Designing a nanobody against a Bacillus conjugal transfer protein

The target, a conjugal transfer protein from the Bacillus cereus group (possibly one domain of it): MSLEQAQEFINSYLAAGIATFNNRDIKYVKTFIEPNSAELKNISDYLVTLEKKGIKEDLIGADVLNVSKVSENVYNINVFSKYNISFNNGETKRFQSYNVVYQVVQKNNSILLRKNVKEDLVEKRDL

The starting nanobody: QVQLQESGGGLVQPGGSLRLSCAASGTDLSLFNNGWYRQAPGKERELVASIIRYGSPNYAESVEGRFTISRDNVKNTLYLQMNSLKPEDTAMYYCRDNWSDSWGQGTQVTVSS

Folding the sequences together gives this model.
Amino acid sequence: MSLEQAQEFINSYLAAGIATFNNRDIKYVKTFIEPNSAELKNISDYLVTLEKKGIKEDLIGADVLNVSKVSENVYNINVFSKYNISFNNGETKRFQSYNVVYQVVQKNNSILLRKNVKEDLVEKRDL
Amino acid sequence: QVQLQESGGGLVQPGGSLRLSCAASGTDLSLFNNGWYRQAPGKERELVASIIRYGSPNYAESVEGRFTISRDNVKNTLYLQMNSLKPEDTAMYYCRDNWSDSWGQGTQVTVSS
């Protein structure tokens, strides 16, 4: 898997994630994720939290830092991503940035998310 | 003021179970990567388990399959279910709020025969 392939997947996956979060509908991201992955339930549970807290997420940017092979067809993608997040229907706004490691499976021209391996908060700032 | 209150520790035999709780006020645990850490005597504090925004929880290799982290967003409480406890799990257990960089006081877990 090349950096360009990884960046293209991450851009599409995170955009679908934002659509999922802001529309409260897992349909937008579901096709990017392995069918048996626990991540589908994790995202569904997160949608409940987003609704209760009046949260919206805005992706500012995401950069693939590196790609490492874990095993045949399995890769870890290290990503630095930045978000503006609003709470309580816009009463509070914050900037948050993360280092995230995504594990993906690539077969032929298909890439699917398997799991989030690690997520570290890098910067947090009230806006 | 952020306040984190751990509870549920105690003395237990090997193979036993404990459930730790971390009740939080002044912060919202549902929004960030929060977790449980532990510190054994003479060792550095280490991550045991973390719950992330919307991904699968992360676990230290030594506890995977035995411990389960969860969160109750209504009660603003983080939990650690510890099963199949081993003497090596003996430590002070802390929860952390990553937004405020705050720590709880800790709860002692002692596993001995």

The site spans target helices carrying Phe21, Tyr46 and Lys53, and strands carrying Glu57, Arg94, Tyr98 and the stretch from Asn116 to Asp126. The nanobody meets it with its loops CDR1, CDR2 and CDR3. Numbering is sequential along each chain, rather than following an antibody scheme. All structures and outcomes here are computed, with designs judged at the modelled interface rather than measured. Each step makes substitutions in the running best, initially the starting nanobody.

1. Q: The binder's Gly55, in CDR2, grazes target Glu39, Asn42 and Asn116, while its Ser100, in CDR3, has no steady contact. What do G55P and S100K do? A: They are predicted to diminish binding greatly, and no reliable pose emerges. Proline may deny CDR2 a backbone shape that glycine allows, though the lysine could also be responsible.

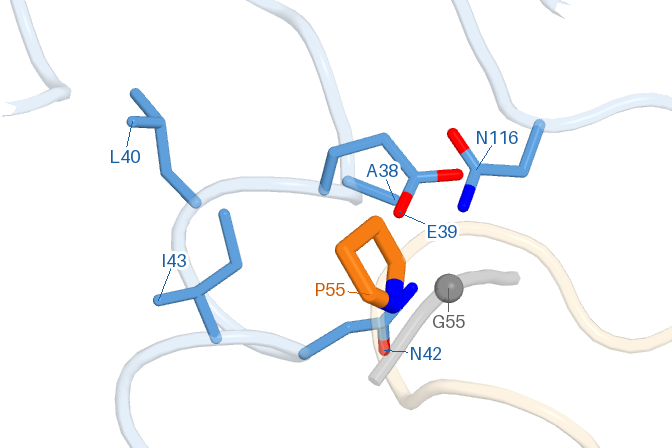
G55P overlaid on the earlier pose near target Glu39, Asn42 and Asn116, with the old side chain gray, the new one orange and target residues blue. Dashes in these pictures mark polar contacts in a single prediction; the text follows the consensus of the predictions, so the two can differ.

2. Q: The binder's Asn33, in CDR1, hydrogen-bonds to the backbone and side chain of target Glu119. How does N33E fare alongside G55T? A: The pair scores below the running best, with its placement uncertain. A glutamate facing Glu119 could be repelled, and threonine again takes away glycine's flexibility.

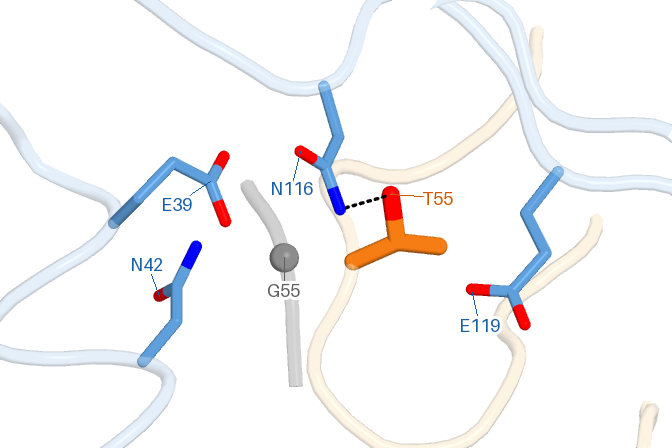
G55T with target Glu39, Asn42, Asn116 and Glu119.

3. Q: The binder's Ser56, in CDR2, lightly touches target Asn42 and Asn116. What follows from S56D with N33G, at the position facing Glu119? A: Binding is predicted to be severely impaired, and the model settles on no pose. Glycine leaves no side chain to meet Glu119, and aspartate may sit uncomfortably near target Glu39.

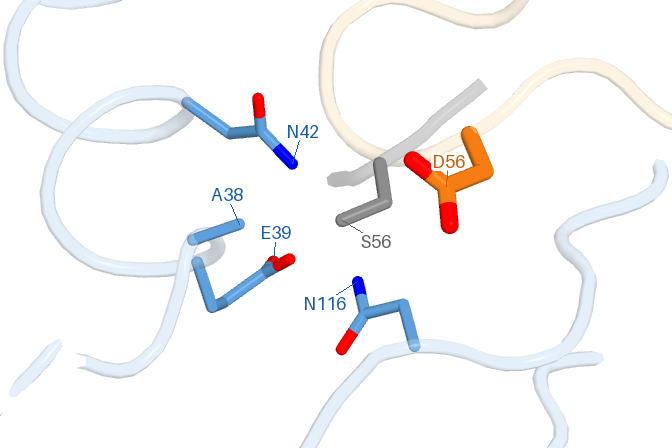
S56D with target Glu39, Asn42 and Asn116.

4. Q: The binder's Trp99, in CDR3, rests against target Arg94. What happens when W99Q joins G55Y in CDR2? A: The variant scores far below the running best and cannot be placed confidently. Glutamine lacks a broad ring to lay against arginine, and tyrosine may crowd the space glycine occupied.

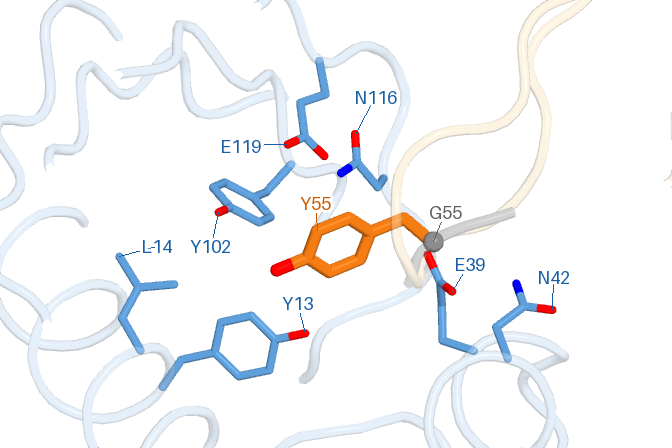
G55Y with target Glu39, Asn42, Asn116 and Glu119.

5. Q: Suppose W99Q, at the contact with target Arg94, is paired with G55I instead. Does the answer change? A: No, a large loss of binding is again predicted, without a dependable pose. Branched isoleucine may suit the loop poorly, but the shared W99Q could equally explain both results.

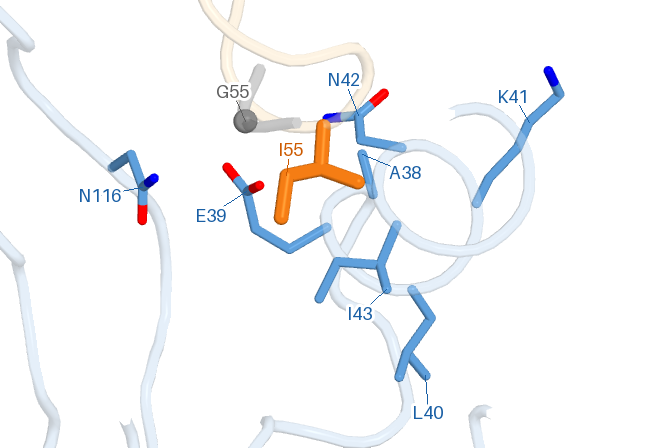
G55I overlaid on the earlier pose near target Glu39, Asn42 and Asn116.

6. Q: The binder's Ser30, in CDR1, brushes target Thr49 and Lys53, and its Tyr54, in CDR2, packs against target Phe21, Ile43 and Tyr46. What comes of S30K and Y54I? A: They are predicted to impair binding sharply, leaving the pose unresolved. Lysine may fit badly beside Lys53, or isoleucine's branched shape may not match the aromatic patch.

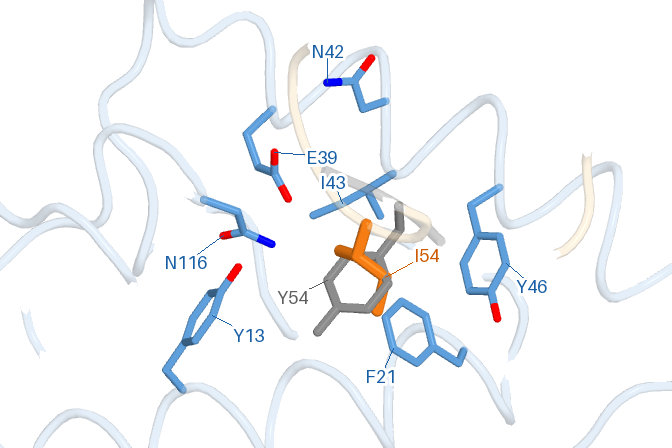
Y54I with target Phe21, Ile43 and Tyr46.

7. Q: The binder's Ser30 and Ser56 both make only glancing contact with the target. What is the effect of S30R and S56A? A: The design scores far below the running best, with no trustworthy pose. A long, charged residue may again be awkward at position 30, while alanine removes a hydroxyl near target Asn42.

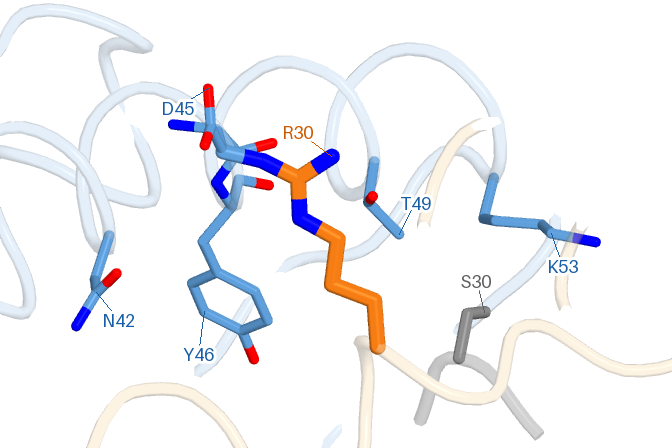
S30R with target Tyr46, Thr49 and Lys53.

8. Q: What about S30G and G55N, which put small residues at the binder's light contacts with target Lys53 and Asn42, respectively? A: They are predicted to diminish binding, and the pose is uncertain. Contacts offer no explanation, though the original residues may help shape their loops. The starting nanobody remains the running best.

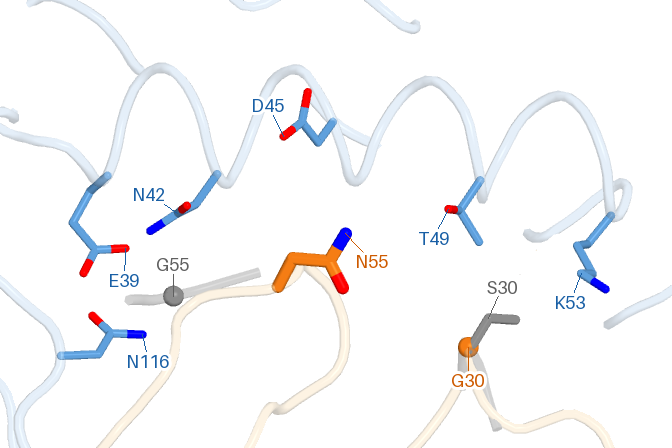
S30G and G55N overlaid on the earlier pose near target Asn42, Thr49, Lys53 and Asn116.

9. Q: The binder's Leu31, in CDR1, packs against target Ile55 and Phe87, and its Ile52, in CDR2, against target Glu119. What do the isomer swaps L31I and I52L achieve? A: Predicted binding hardly changes, and they are not kept. The binder's Ile31 only skims Ile55, while Leu52 adds contact with target Asn116. Binder Phe32 moves from target Gln96 to Tyr98 and Leu121, and CDR3 loses polar links to target Lys124. Gains and losses may cancel.

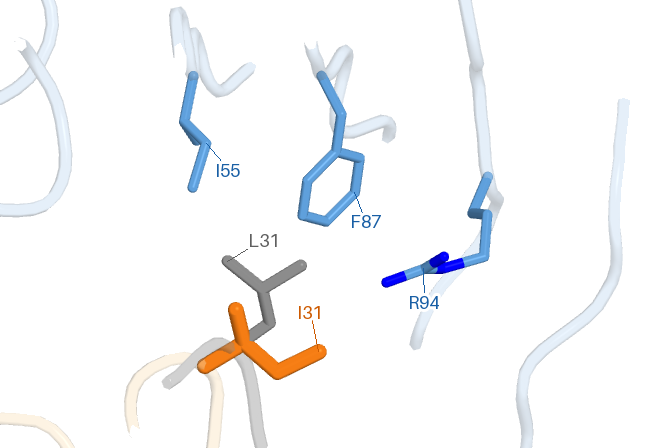
L31I with target Ile55, Phe87 and Arg94.

10. Q: The binder's Asn33 and Ile52 both touch target Glu119. How do N33S and I52P compare? A: They score about level with the running best, which stays. Serine keeps the hydrogen bond to the Glu119 backbone, and proline still packs against that residue. The lost bond to its side chain therefore seems dispensable.

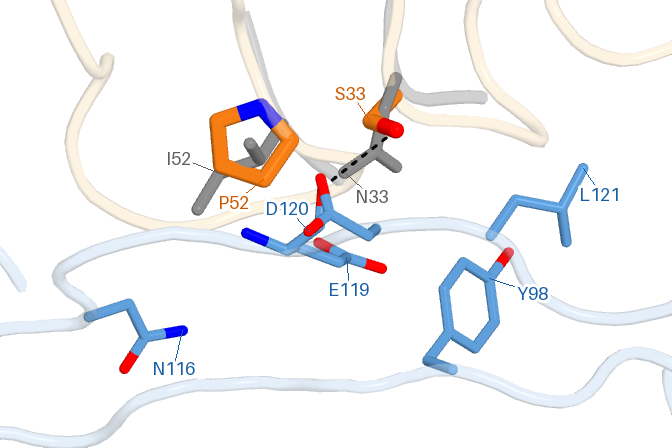
N33S and I52P with target Tyr98, Asn116, Glu119 and Leu121.

11. Q: With the binder's Ile52 on target Glu119 and its Tyr54 on the patch around target Phe21, what do I52M and Y54A bring? A: They are predicted to boost binding greatly and become the running best. The pose shifts, and Met52 lies along target Asn116, Val117, Lys118 and Glu119, while Ala54 retains only target Tyr46. Binder Ser30 gains a hydrogen bond to target Lys53, although binder Arg53 loses its salt bridge to target Glu57. Flexible methionine plausibly follows the strand better, but the smaller alanine may also let the loop settle.

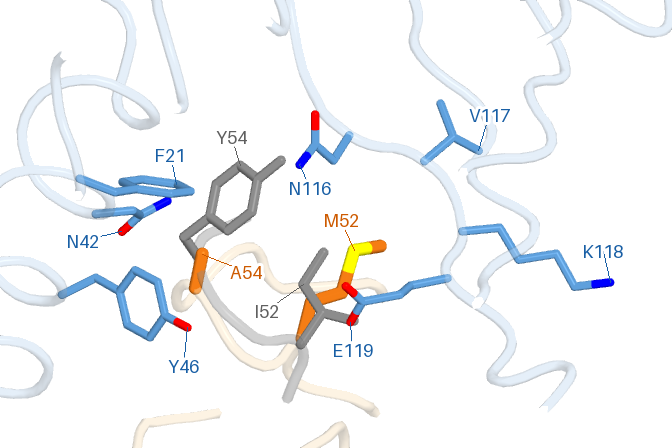
I52M and Y54A with target Phe21, Tyr46 and Asn116 through Glu119.

12. Q: The binder's Phe32, in CDR1, now covers target Tyr98 and Glu119 through Leu121. Its Trp99 packs on target Arg94, Gln96, Leu121 and Lys124, with a backbone hydrogen bond to Lys124. What results from F32Y and W99S? A: Predicted binding is essentially unchanged, so neither is retained. Ser99 touches only Lys124, but Tyr32 hydrogen-bonds to Arg94 and packs on Gln96, Leu121 and Lys124. The tyrosine seems to cover surface that tryptophan vacates.

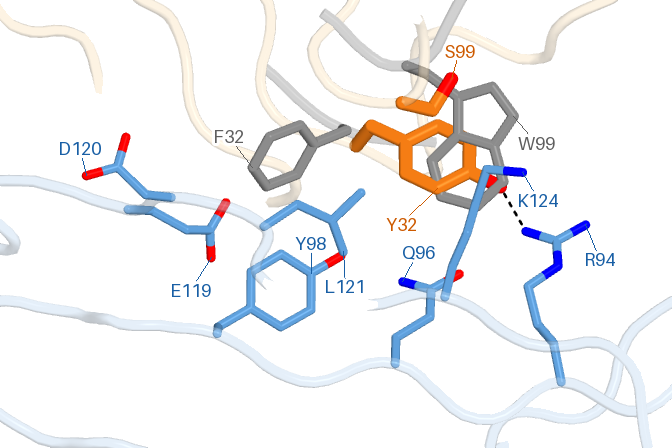
F32Y and W99S with target Arg94, Gln96, Leu121 and Lys124.

13. Q: The binder's Ser30 hydrogen-bonds to target Lys53, and its Gly55 grazes target Asn42. Where do S30E and G55N leave the design? A: It scores far below the running best. Glu30 forms salt bridges with target Lys52 and Lys53 and a hydrogen bond to Thr49, while Asn55 makes only faint contact. However, the pose shifts, and binder Phe32 and Asn33 lose contacts with target Glu119. The new charge pairs may come at the strand's expense, or losing glycine may be the problem.

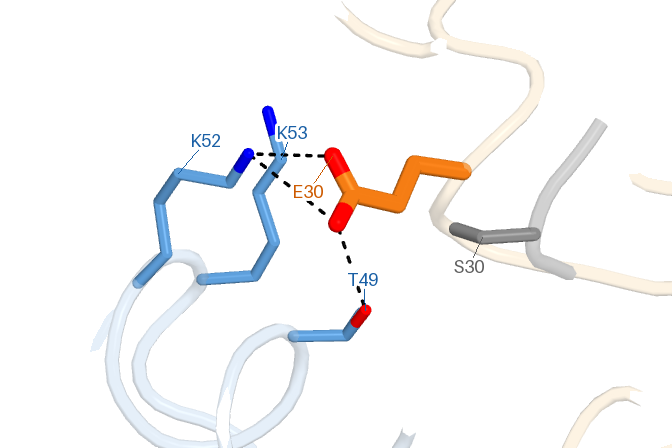
S30E with target Thr49, Lys52 and Lys53.

14. Q: The binder's Phe32 and Met52 together cover the target strand from Asn116 to Leu121. What do F32K and M52Q do? A: A steep drop in binding is predicted, and no convincing pose is found. Both trade a nonpolar side chain for a polar one, which is probably costlier to bury against the strand.

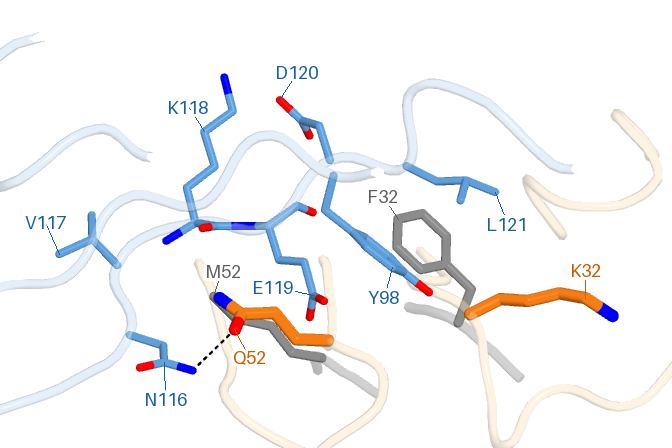
F32K and M52Q with target Tyr98 and Asn116 through Leu121.

15. Q: The binder's Asn33 hydrogen-bonds to the backbone of target Glu119, and its Ala54 touches target Tyr46. How do N33P and A54R fare? A: They are predicted to improve binding and are carried forward. Pro33 exchanges the hydrogen bond for packing on target Tyr98, Glu119 and Leu121, as binder Phe32 withdraws from much of that surface. Arg54 packs on target Phe21 and Tyr46 and forms a salt bridge with Glu57. A compact, rigid ring and a long, charged side chain could each contribute.

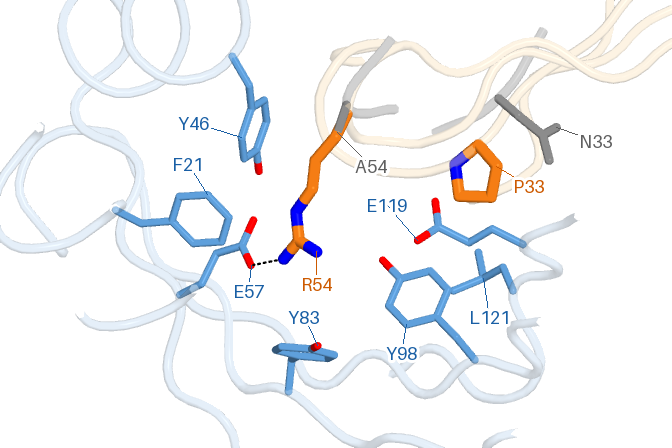
N33P and A54R with target Phe21, Tyr46, Glu57, Tyr98, Glu119 and Leu121.

16. Q: The binder's Arg54 spans target Phe21, Tyr46 and Glu57, while its Asn58, in CDR2, skims target Val117. What is the effect of R54Y and N58S? A: The pair scores above the running best and replaces it. Tyr54, the original residue, packs on all those partners and hydrogen-bonds to Glu57, while Ser58 still only skims Val117. Binder Arg53 gains packing on target Tyr83. A ring tipped with a hydroxyl plausibly suits an aromatic patch bordered by an acid, though N58S may share the credit.

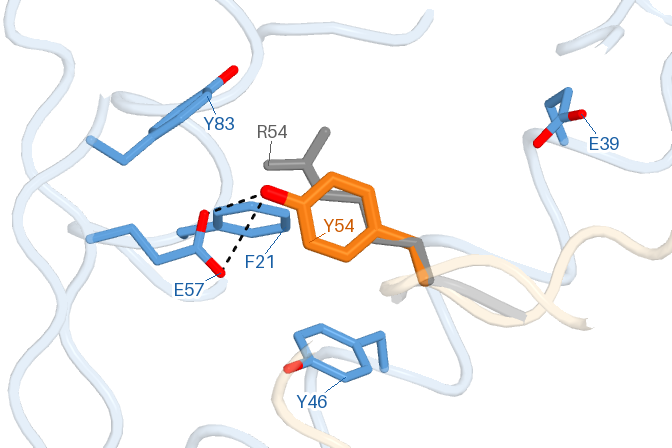
R54Y with target Phe21, Tyr46, Glu57 and Tyr83.

17. Q: The binder's Arg53, in CDR2, forms salt bridges with target Glu57 and Glu119 and packs on Tyr83 and Tyr98. Its Trp99 lies on target Arg94, Gln96, Lys124 and Arg125. What follows from R53Y and W99D? A: They are predicted to impair binding severely, with no reliable pose. Tyrosine cannot balance the acidic residues, and aspartate, despite basic neighbours, offers little packing surface.

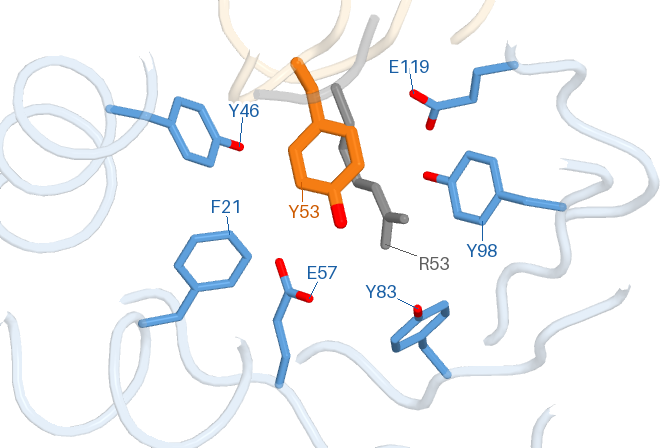
R53Y with target Glu57, Tyr83, Tyr98 and Glu119.

18. Q: The binder's Asn98, in CDR3, makes a backbone hydrogen bond with target Lys124. What if R53Y is paired with N98R, leaving Trp99 in place? A: This variant also scores far below the running best and lacks a dependable pose. The shared loss of Arg53 is the simplest explanation, although an arginine near Lys124 could add repulsion.

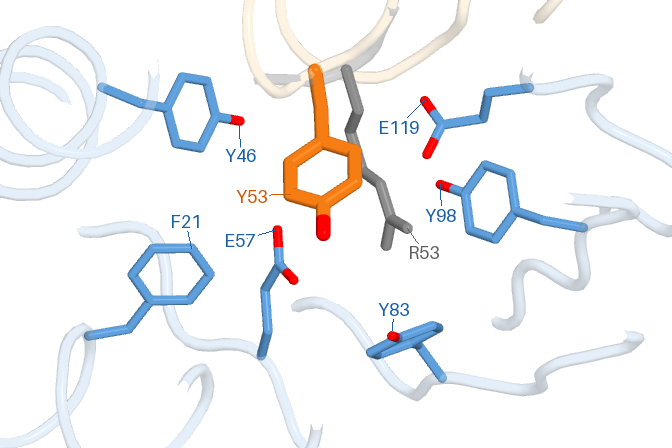
R53Y overlaid on the earlier pose near target Glu57, Tyr83, Tyr98 and Glu119.

19. Q: The binder's Phe32 packs on target Leu121, and its Tyr54 sits on target Phe21 and Tyr46 while hydrogen-bonding to Glu57. What do F32M and Y54W produce? A: They are predicted to diminish binding and are not kept. Met32 touches target Gln96 and Leu121, and Trp54 retains the aromatic contacts but loses Glu57. Binder Pro33 also loses target Asp120 and Leu121. The larger ring may fit less precisely, or methionine may unsettle CDR1.

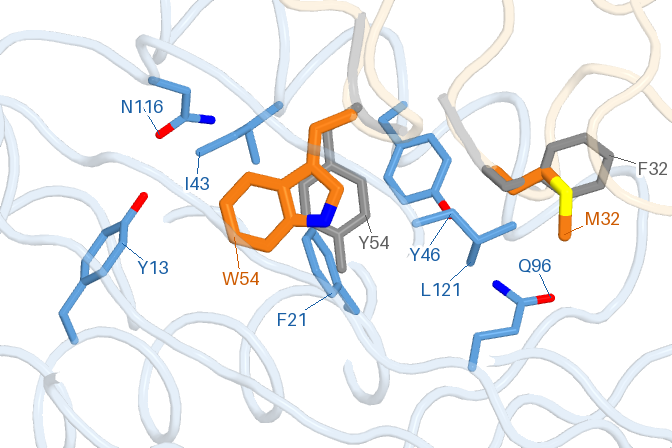
F32M and Y54W with target Phe21, Tyr46, Gln96 and Leu121.

The overall best is the design from step 16, which differs from the start by N33P, I52M and N58S. It scores far above the starting nanobody, and its modelled interface is confident.

Its sequence: QVQLQESGGGLVQPGGSLRLSCAASGTDLSLFPNGWYRQAPGKERELVASIMRYGSPSYAESVEGRFTISRDNVKNTLYLQMNSLKPEDTAMYYCRDNWSDSWGQGTQVTVSS

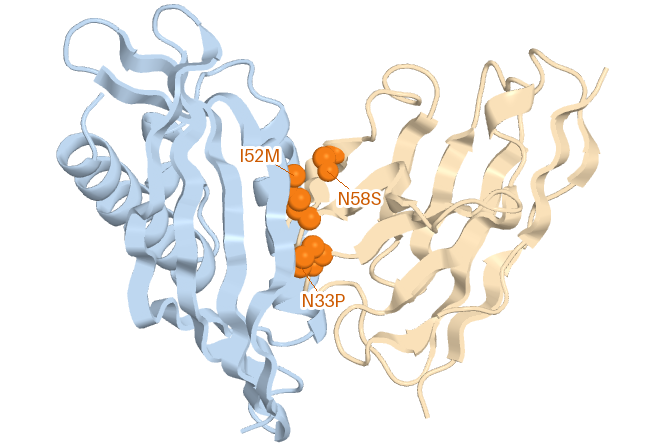
The final complex, with the target pale blue, the binder pale orange and side chains that differ from the start shown as orange spheres.

What does this target want from a binder? The predictions favor nonpolar packing along the target strand from Asn116 to Leu121, supplied by flexible Met52, compact Pro33 and aromatic Phe32. They favor positively charged Arg53 between target Glu57 and Glu119, and Tyr54 against target Phe21 and Tyr46, hydrogen-bonded to Glu57, although alanine and arginine also appear there in improved designs.

Around this core, binder Leu31 covers target Ile55 and Phe87, while binder Asp28 and Asp101 pair with target Lys53 and Lys124. The target surface around Arg94 and Gln96 seems to suit an aromatic ring, from Trp99 or alternatively Tyr32.

The predictions favor keeping the binder's Ser30, Gly55 and Ser56, and avoiding an acid at position 33, the loss of Arg53's charge, or lysine and glutamine together at 32 and 52. Because every step pairs substitutions, these preferences for individual positions remain inferences.